Student: What is the target, and where does the antibody sit?

Tutor: It is an OTU domain-containing protein from Endopterygota. The antibody Fv is modelled against a patch of helices and neighbouring loops.

Student: Here is the target sequence: MKREVLKIQGLLVPHHVVPIKGDGSCLFRALSFLIFNSQKQAPLVRRQIVQLVASDWHSFGILSHDANGDNYRSSADYLEEMSQPYCYGGYCELKAAARIYNYRFEVFRSGELYADAGNHGRAVRRLRFTRDLSCGHFDAYVPA

And the starting antibody, numbered sequentially along each chain: VH: EVQLVQSGPELKKPGASVKVSCKASGYTFTTYFINWVRQAPGQGLEWMGWIDTLTGSPTYADDFKGRFVFSLDTSVSTAYLQISSLKAEDTAVYYCEREDPDTNWGQGTLVTVSS VL: DIQVTQSPSSLSASVGDRVTITCITSTDVDDYLNWYQQKPGKVPKLLISGADDLQPGVPSRFSGSGSGTDFTLTISSLQPEDVATYYCLQYDVDPLTFGQGTKVEIK

Modelled complex:
């Protein structure tokens, strides 16, 4: 299992990388692993996230991004598109996950904290973000 | 321990309504969708749809748009299935189910519709 | 909607036989397919999640395989307590769709 070192509160903390299948569902697979200890609940995770975002569009709409990087025009457009398999998720979906599952999610890029969602008092789950050309990929971290 | 306990069997006449309850315990009710599944006598399993327990938003399979209504009372961690204008072909066992890695099913509620 | 075709619709086998049940989906569902066992008069029970993940407490004679469109449930050595109807379910996209079921009996 690949090991990487994360900078957490000024300390270097070793973590194992849990590789996630690289497709448009990778965020949802990574979250599925971090929440359910299996990548195979990605469809469940996607629909719970997408339904929350659509139902609370006032809070989430400005965070949403379509394939072109623009906000979706409406919750109906978001729900229709983001419910499809392999549509990429991002920060909007991560914020929703933190509210649904009551975790704090921390995203690391090159060993440093890149993004986070959820309150600091919650149990922490850590994601690995890598950017290759025009698309990003998510893996999961577990402490070494 | 996660449990889904459904209301007891119902005997109804055509044209009546029925409301089946599904009381959840052992977990945070609003975290998972509740699915509804129908099984007519001697027949297979049929997915009816789900309800998002956090938002209250239902989704119905096409054959169940209309007379079938999913609802919630989150204060008592309970999901409901209401069927209006009952027909003989609505005679079935109705299951609620929490979709998660461990999949938890209610015990089923037999609804019988006969003259 | 994704069509799920399960075969055979029924089978009869002897105790100890290897039993194979298949599900074919009309489109690629990755590995997002569950197998359920329903004994007469009982609620369905999840045996295998995600094509090949054996659930806790399920005997090791049960196994699942496949991905994409072709999926198989295998009982390596049929036992009398395995008499049941078996269902697959695709859970990739709504509407979720069950196979028609396979009734397994002992000769």
């Amino acid at each position: 299992m690949k090991r990487e070192v994360l900078k957490i509160q000024g300390l270097l903390v070793p973590h194992h990388v849990v590789p996630i299948k690289g497709d448009g569902s990778c965020l949802f697979r990574a979250l599925s692993f971090l929440i359910f200890n299996s990548q195979k609940q990605a469809p469940l995770v996607r629909r719970q996230i997408v339904q929350l975002v659509a139902s609370d569009w006032h809070s989430f709409g400005i965070l949403s991004h379509d394939a072109n990087g623009d906000n979706y025009r409406s919750s109906a457009d978001y729900l229709e598109e983001m419910s499809q398999p392999y549509c990429y998720g991002g920060y909007c979906e991560l914020k929703a996950a933190a509210r649904i599952y009551n975790y704090r999610f921390e995203v690391f890029r090159s060993g440093e904290l890149y993004a986070d969602a959820g309150n600091h008092g919650r149990a922490v789950r850590r994601l690995r973000f890598t950017r290759d050309l025009s698309c990003g990929h998510f893996d999961a971290y577990v402490p070494a | 321990e996660v449990q889904l306990v459904q209301s007891g069997p119902e005997l109804k006449k055509p044209g009546a309504s029925v409301k089946v309850s599904c009381k959840a315990s052992g977990y945070t009710f609003t975290t998972y969708f509740i699915n509804w599944v129908r099984q007519a006598p001697g027949q297979g399993l049929e997915w009816m749809g789900w309800i998002d327990t956090l938002t209250g938003s239902p989704t119905y399979a096409d054959d169940f748009k209309g007379r079938f209504v999913f609802s919630l009372d989150t204060s008592v961690s309970t999901a409901y299935l209401q069927i209006s204008s009952l027909k003989a072909e609505d005679t079935a066992v109705y299951y609620c189910e929490r979709e998660d890695p461990d999949t938890n099913w209610g015990q089923g509620t037999l609804v019988t519709v006969s003259s | 909607d994704i069509q799920v075709t399960q075969s055979p619709s029924s089978l009869s086998a002897s105790v100890g036989d290897r039993v194979t049940i298949t599900c074919i989906t009309s489109t690629d569902v990755d590995d997002y397919l569950n197998w359920y066992q329903q004994k007469p008069g009982k609620v369905p029970k999840l045996l295998i999640s995600g094509a090949d993940d054996l659930q806790p407490g399920v005997p090791s004679r049960f196994s699942g395989s496949g991905s994409g469109t072709d999926f198989t449930l295998t009982i390596s050595s049929l036992q009398p307590e395995d008499v049941a109807t078996y269902y697959c379910l695709q859970y990739d996209v709504d509407p979720l769709t069950f196979g028609q079921g396979t009734k397994v009996e002992i000769k």

Tutor: Every structure and effect on binding here comes from computation, not from experiment. Each trial is compared with the template, the best design so far.

Student: What happens with light-chain Y32P and D92E?

Tutor: Predicted binding is greatly reduced. Light-chain Y32 hydrogen-bonds to target R29 and rests against K40 and P43, while light-chain D92 only grazes target P43 and P85. The variant cannot be placed reliably. Proline removes the aromatic ring and may distort the loop, but neither mutation is isolated.

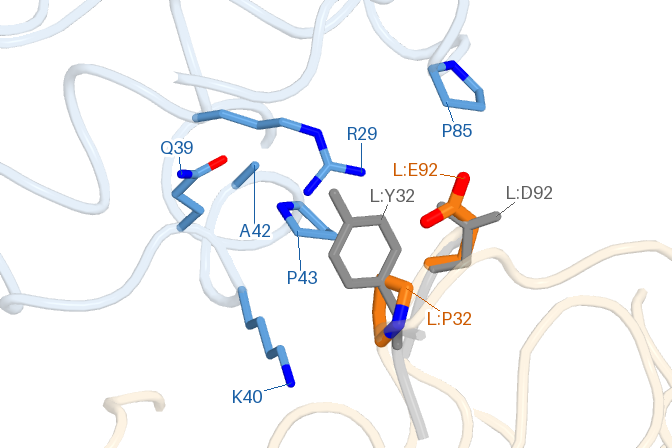
Light-chain Y32P and D92E, old side chains gray and new ones orange, with target R29, K40, P43 and P85 in blue. Here and below, any dashes link polar atoms that lie close in one sampled model; the text goes by what most predictions agree on, which may be fewer bonds.

Student: And heavy-chain S57W?

Tutor: That gives a predicted loss. The serine lightly brushes target Q51, whereas tryptophan lies against target A54 and S55. Those new contacts don't explain the loss, though the ring may be too bulky here.

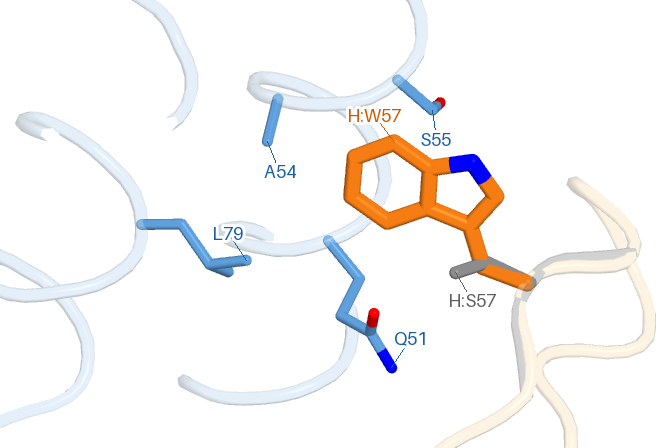
Heavy-chain S57W beside target Q51, A54 and S55.

Student: How about heavy-chain D52N with light-chain V29L?

Tutor: Predicted binding is essentially unchanged, so the template stays. Heavy-chain D52 leans on target Q51 and asparagine hardly reaches it, suggesting that this charge matters little. Light-chain position 29 makes no lasting target contact either way.

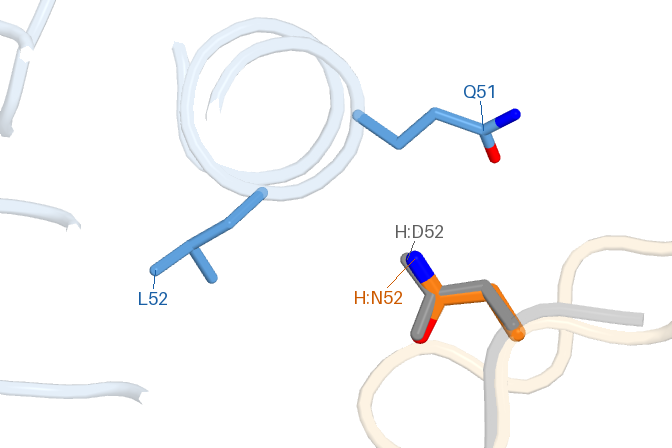
Heavy-chain D52N near target Q51 and L52.

Student: What about heavy-chain Y32K with light-chain D53W and L96F?

Tutor: This is expected to be a much weaker binder. In the template, heavy-chain Y32 sits against target F36, light-chain D53 forms a salt bridge with target K40, and light-chain L96 skims target R47. The new contacts are uncertain, but losing both aromatic packing and a charge pair is plausibly costly.

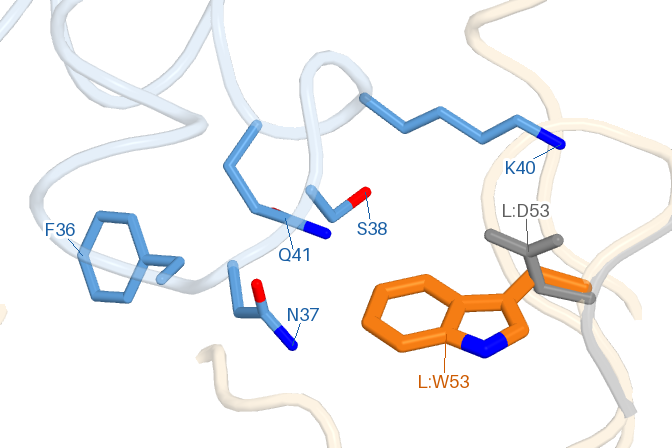
Light-chain D53W, overlaid on the template's pose, near target S38, K40 and Q41.

Student: And heavy-chain Y32F alone?

Tutor: It is level with the template by the score and is not kept. Phenylalanine meets target F36 just as tyrosine does, so the hydroxyl seems dispensable.

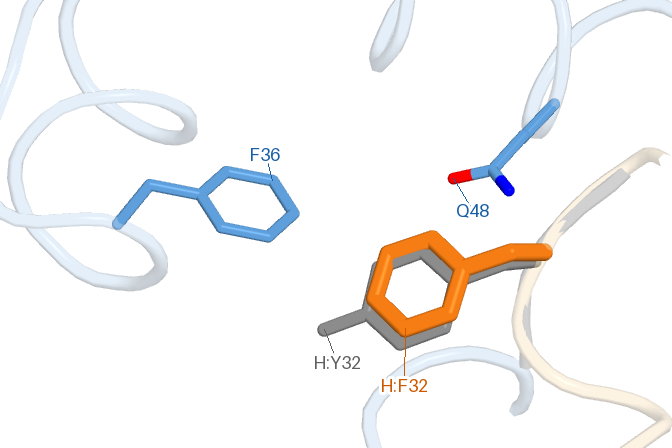
Heavy-chain Y32F with target F36 and Q48.

Student: What do light-chain D30R, D31F and S49T do?

Tutor: They are predicted to diminish binding sharply. Light-chain D30 forms salt bridges with target K21 and R29. Light-chain D31 lies against target K40, which the light-chain framework residue S49 scarcely reaches. No dependable arrangement emerges for the variant. Removing acids and adding arginine probably suits this positive patch poorly.

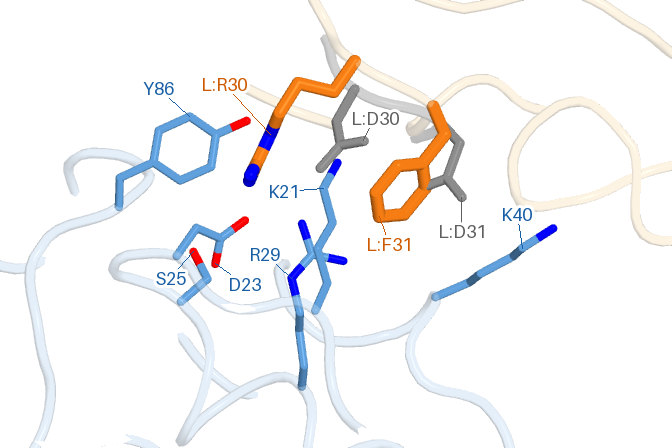
Light-chain D30R and D31F, overlaid on the template's pose, with target K21, R29 and K40.

Student: Suppose heavy-chain Y32F is paired with light-chain D31E?

Tutor: Predicted binding is improved, and both mutations enter the template. Heavy-chain F32 stays against target F36. Light-chain E31 keeps the contact with target K40 and adds a salt bridge to R29. Since heavy-chain Y32F alone is neutral, glutamate's longer reach probably supplies the gain.

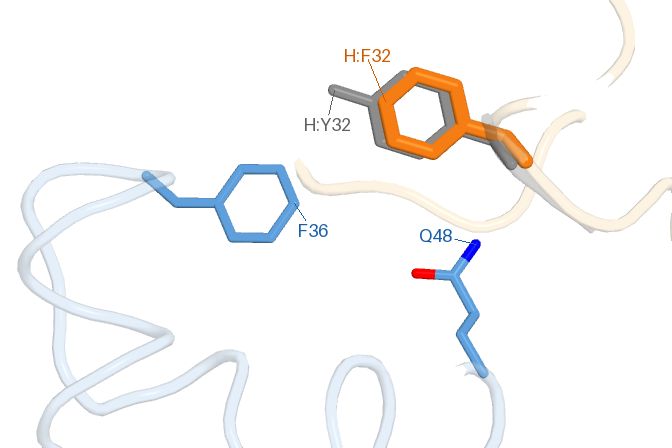
Heavy-chain Y32F beside target F36 and Q48.

Student: How does heavy-chain F33N fare?

Tutor: It brings a large predicted loss. The ring spans target R47, Q48 and Q51, while asparagine merely grazes Q48. Heavy-chain S57 also loses its hydrogen bond to target Q51. Heavy-chain W50 gains contact with that glutamine and light-chain D94 pairs with target R47, but these apparently cannot replace the ring's broad packing.

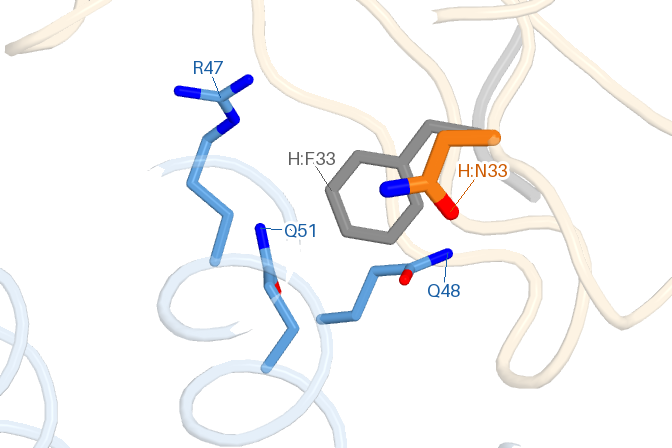
Heavy-chain F33N facing target R47, Q48 and Q51.

Student: And heavy-chain F32E with light-chain Y91W and V93A?

Tutor: That trial is far inferior by the score. Heavy-chain F32 normally meets target F36, and light-chain V93 meets target P85. Light-chain Y91 rests on target P43 and hydrogen-bonds to the target's K40 backbone and, through its own backbone, to R47. Without a trustworthy model of the variant, charge beside target F36 and loss of the tyrosine hydroxyl are only suspects.

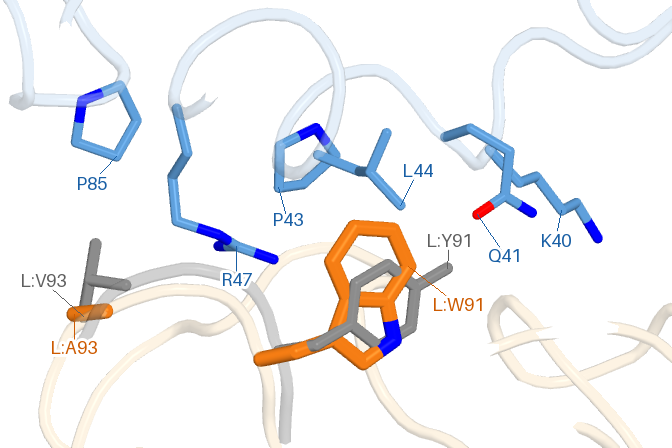
Light-chain Y91W and V93A, overlaid on the template's pose, with target K40, P43, R47 and P85.

Student: What of heavy-chain T31V with light-chain V93A and L96F?

Tutor: Predicted binding is steeply reduced. Heavy-chain T31 touches target Y101, and its backbone hydrogen-bonds to target Q48. Light-chain V93 contacts target P85, and light-chain L96 just reaches target R47. The variant's placement is unresolved, so the contacts cannot identify the cause.

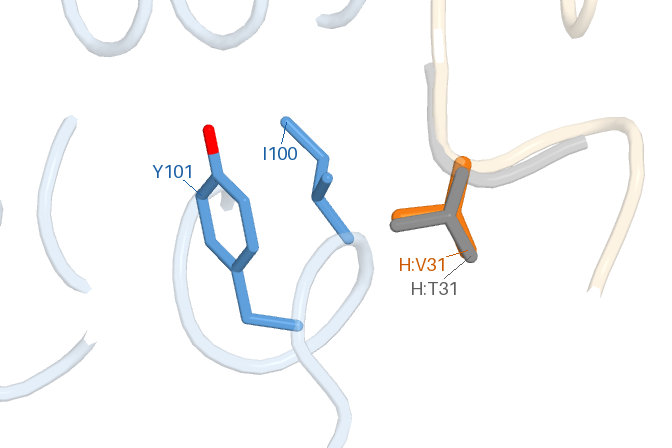
Heavy-chain T31V, overlaid on the template's pose, near target I100 and Y101.

Student: What does light-chain D92L do?

Tutor: It is predicted to boost binding and joins the template. Aspartate only skirts target P43, R47 and P85, whereas leucine settles against P85. Light-chain D30 also gains a hydrogen bond to target Y86. An uncharged side chain probably suits the proline's nonpolar ring better than an acid.

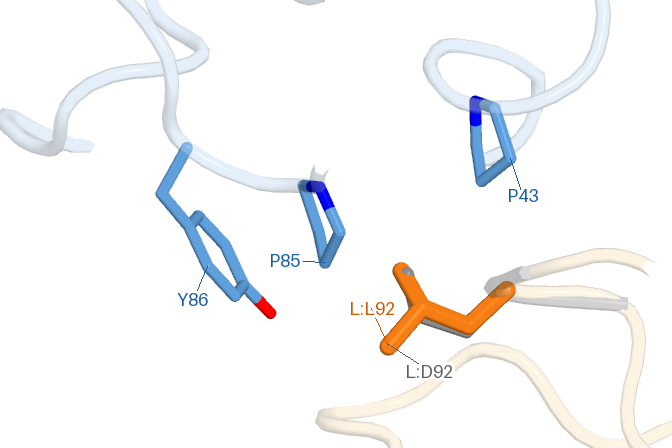
Light-chain D92L with target P43, P85 and Y86.

Student: And heavy-chain D52Y with light-chain L92Q?

Tutor: Predicted binding is about the same, and neither is kept. Glutamine preserves the contact with target P85. Tyrosine still meets target Q51, adding packing and a hydrogen bond to the backbone at Q48. Heavy-chain F32 and F33 gain contact with target L44, but heavy-chain contacts with target Y101 and L52 disappear, perhaps cancelling the benefit.

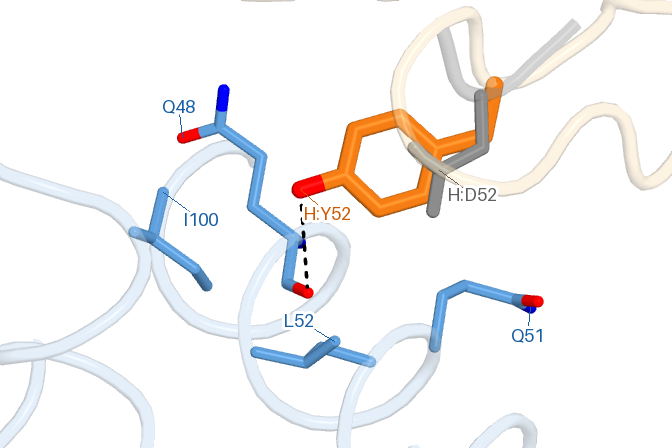
Heavy-chain D52Y among target Q48, Q51 and L52.

Student: How about heavy-chain S57A with light-chain L92K?

Tutor: The pair is expected to make a weaker binder. Alanine cannot keep serine's hydrogen bond to target Q51. Lysine stays on target P85 and hydrogen-bonds to Y86, yet light-chain D30 loses its salt bridge to target R29. Heavy-chain T31 and T55 also part from target Y101 and L52, respectively. Either mutation could be responsible.

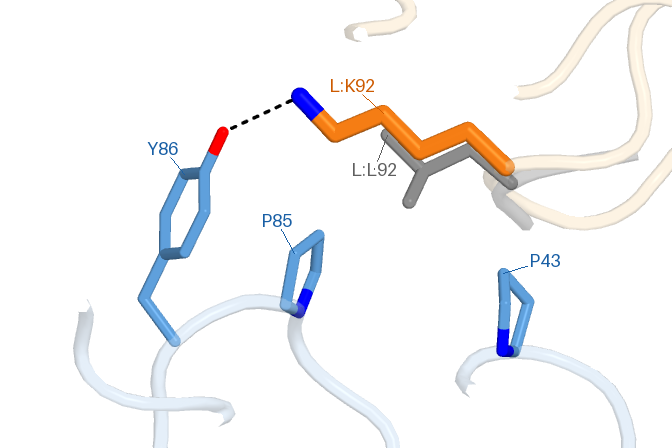
Light-chain L92K near target P43, P85 and Y86.

Student: What follows from heavy-chain T55Q with light-chain G50W and L92F?

Tutor: A predicted loss. Heavy-chain Q55 hydrogen-bonds to target S55 but gives up threonine's contact with target L52. Light-chain W50 lies against target Q39 and K40 without glycine's backbone hydrogen bond to K40, and light-chain F92 remains on target P85. Elsewhere, the heavy chain gains contacts with target K40, Q41 and L44 but loses others with Q51, L52 and Y101. The exchange seems unfavorable overall.

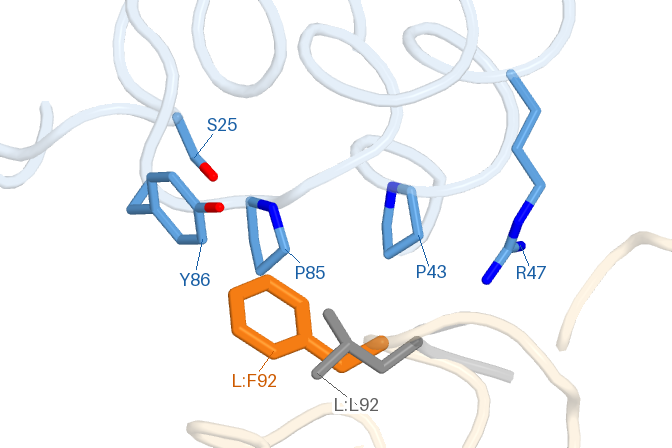
Light-chain L92F beside target P43, P85 and Y86.

Student: And heavy-chain S57T and D100S with light-chain Y32F?

Tutor: These yield a predicted gain, and all are kept. Heavy-chain T57 rests against target Q51 instead of hydrogen-bonding, while heavy-chain F33 loses touch with that residue. Heavy-chain position 100 still only grazes target Q41 and L44. Light-chain F32 stays against target K40 and P43 but loses the hydrogen bond to R29. These contacts don't explain the improvement.

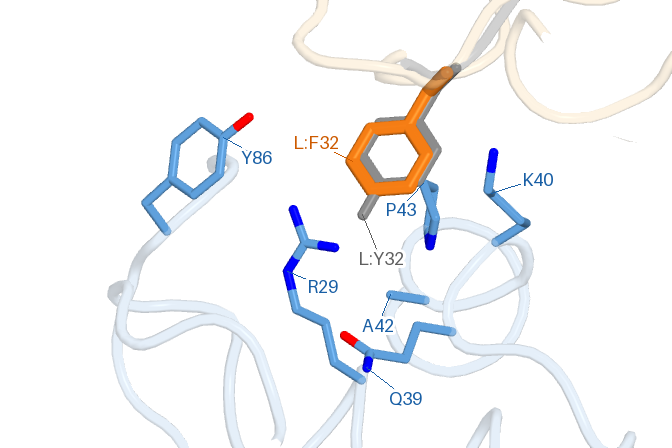
Light-chain Y32F with target R29, K40 and P43.

Student: Which design is best overall?

Tutor: The one carrying heavy-chain Y32F, S57T and D100S with light-chain D31E, Y32F and D92L. It is far superior to the start by the score, and its interface is confidently predicted.

Its sequence is: VH: EVQLVQSGPELKKPGASVKVSCKASGYTFTTFFINWVRQAPGQGLEWMGWIDTLTGTPTYADDFKGRFVFSLDTSVSTAYLQISSLKAEDTAVYYCERESPDTNWGQGTLVTVSS VL: DIQVTQSPSSLSASVGDRVTITCITSTDVDEFLNWYQQKPGKVPKLLISGADDLQPGVPSRFSGSGSGTDFTLTISSLQPEDVATYYCLQYLVDPLTFGQGTKVEIK

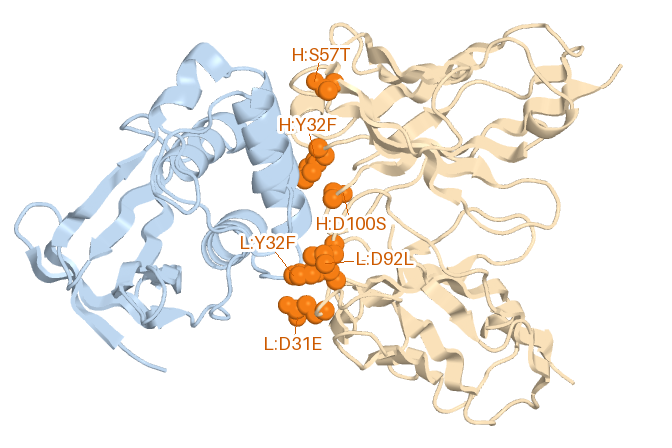
The final complex, target pale blue and binder pale orange, with side chains that differ from the start as orange spheres.

Student: So what does this target want from a binder?

Tutor: The predictions favor acids facing target K21, R29 and K40, supplied by light-chain D30, E31, D52 and D53, with heavy-chain E99 opposite target R47. They also favor aromatic rings: most clearly heavy-chain F33 over target R47 and Q48, and probably heavy-chain F32 against target F36 and light-chain F32 and Y91 around target P43. Leucine suits light-chain position 92 beside target P85, and a small hydroxyl-bearing residue suits heavy-chain position 57 beside target Q51.

They disfavor trading heavy-chain F33 for a small polar residue or putting tryptophan at heavy-chain position 57. Less certainly, because those mutations come in groups, they argue against stripping the acids facing the positive patch, placing charge at heavy-chain position 32, shrinking light-chain V93, or enlarging light-chain G50 or L96.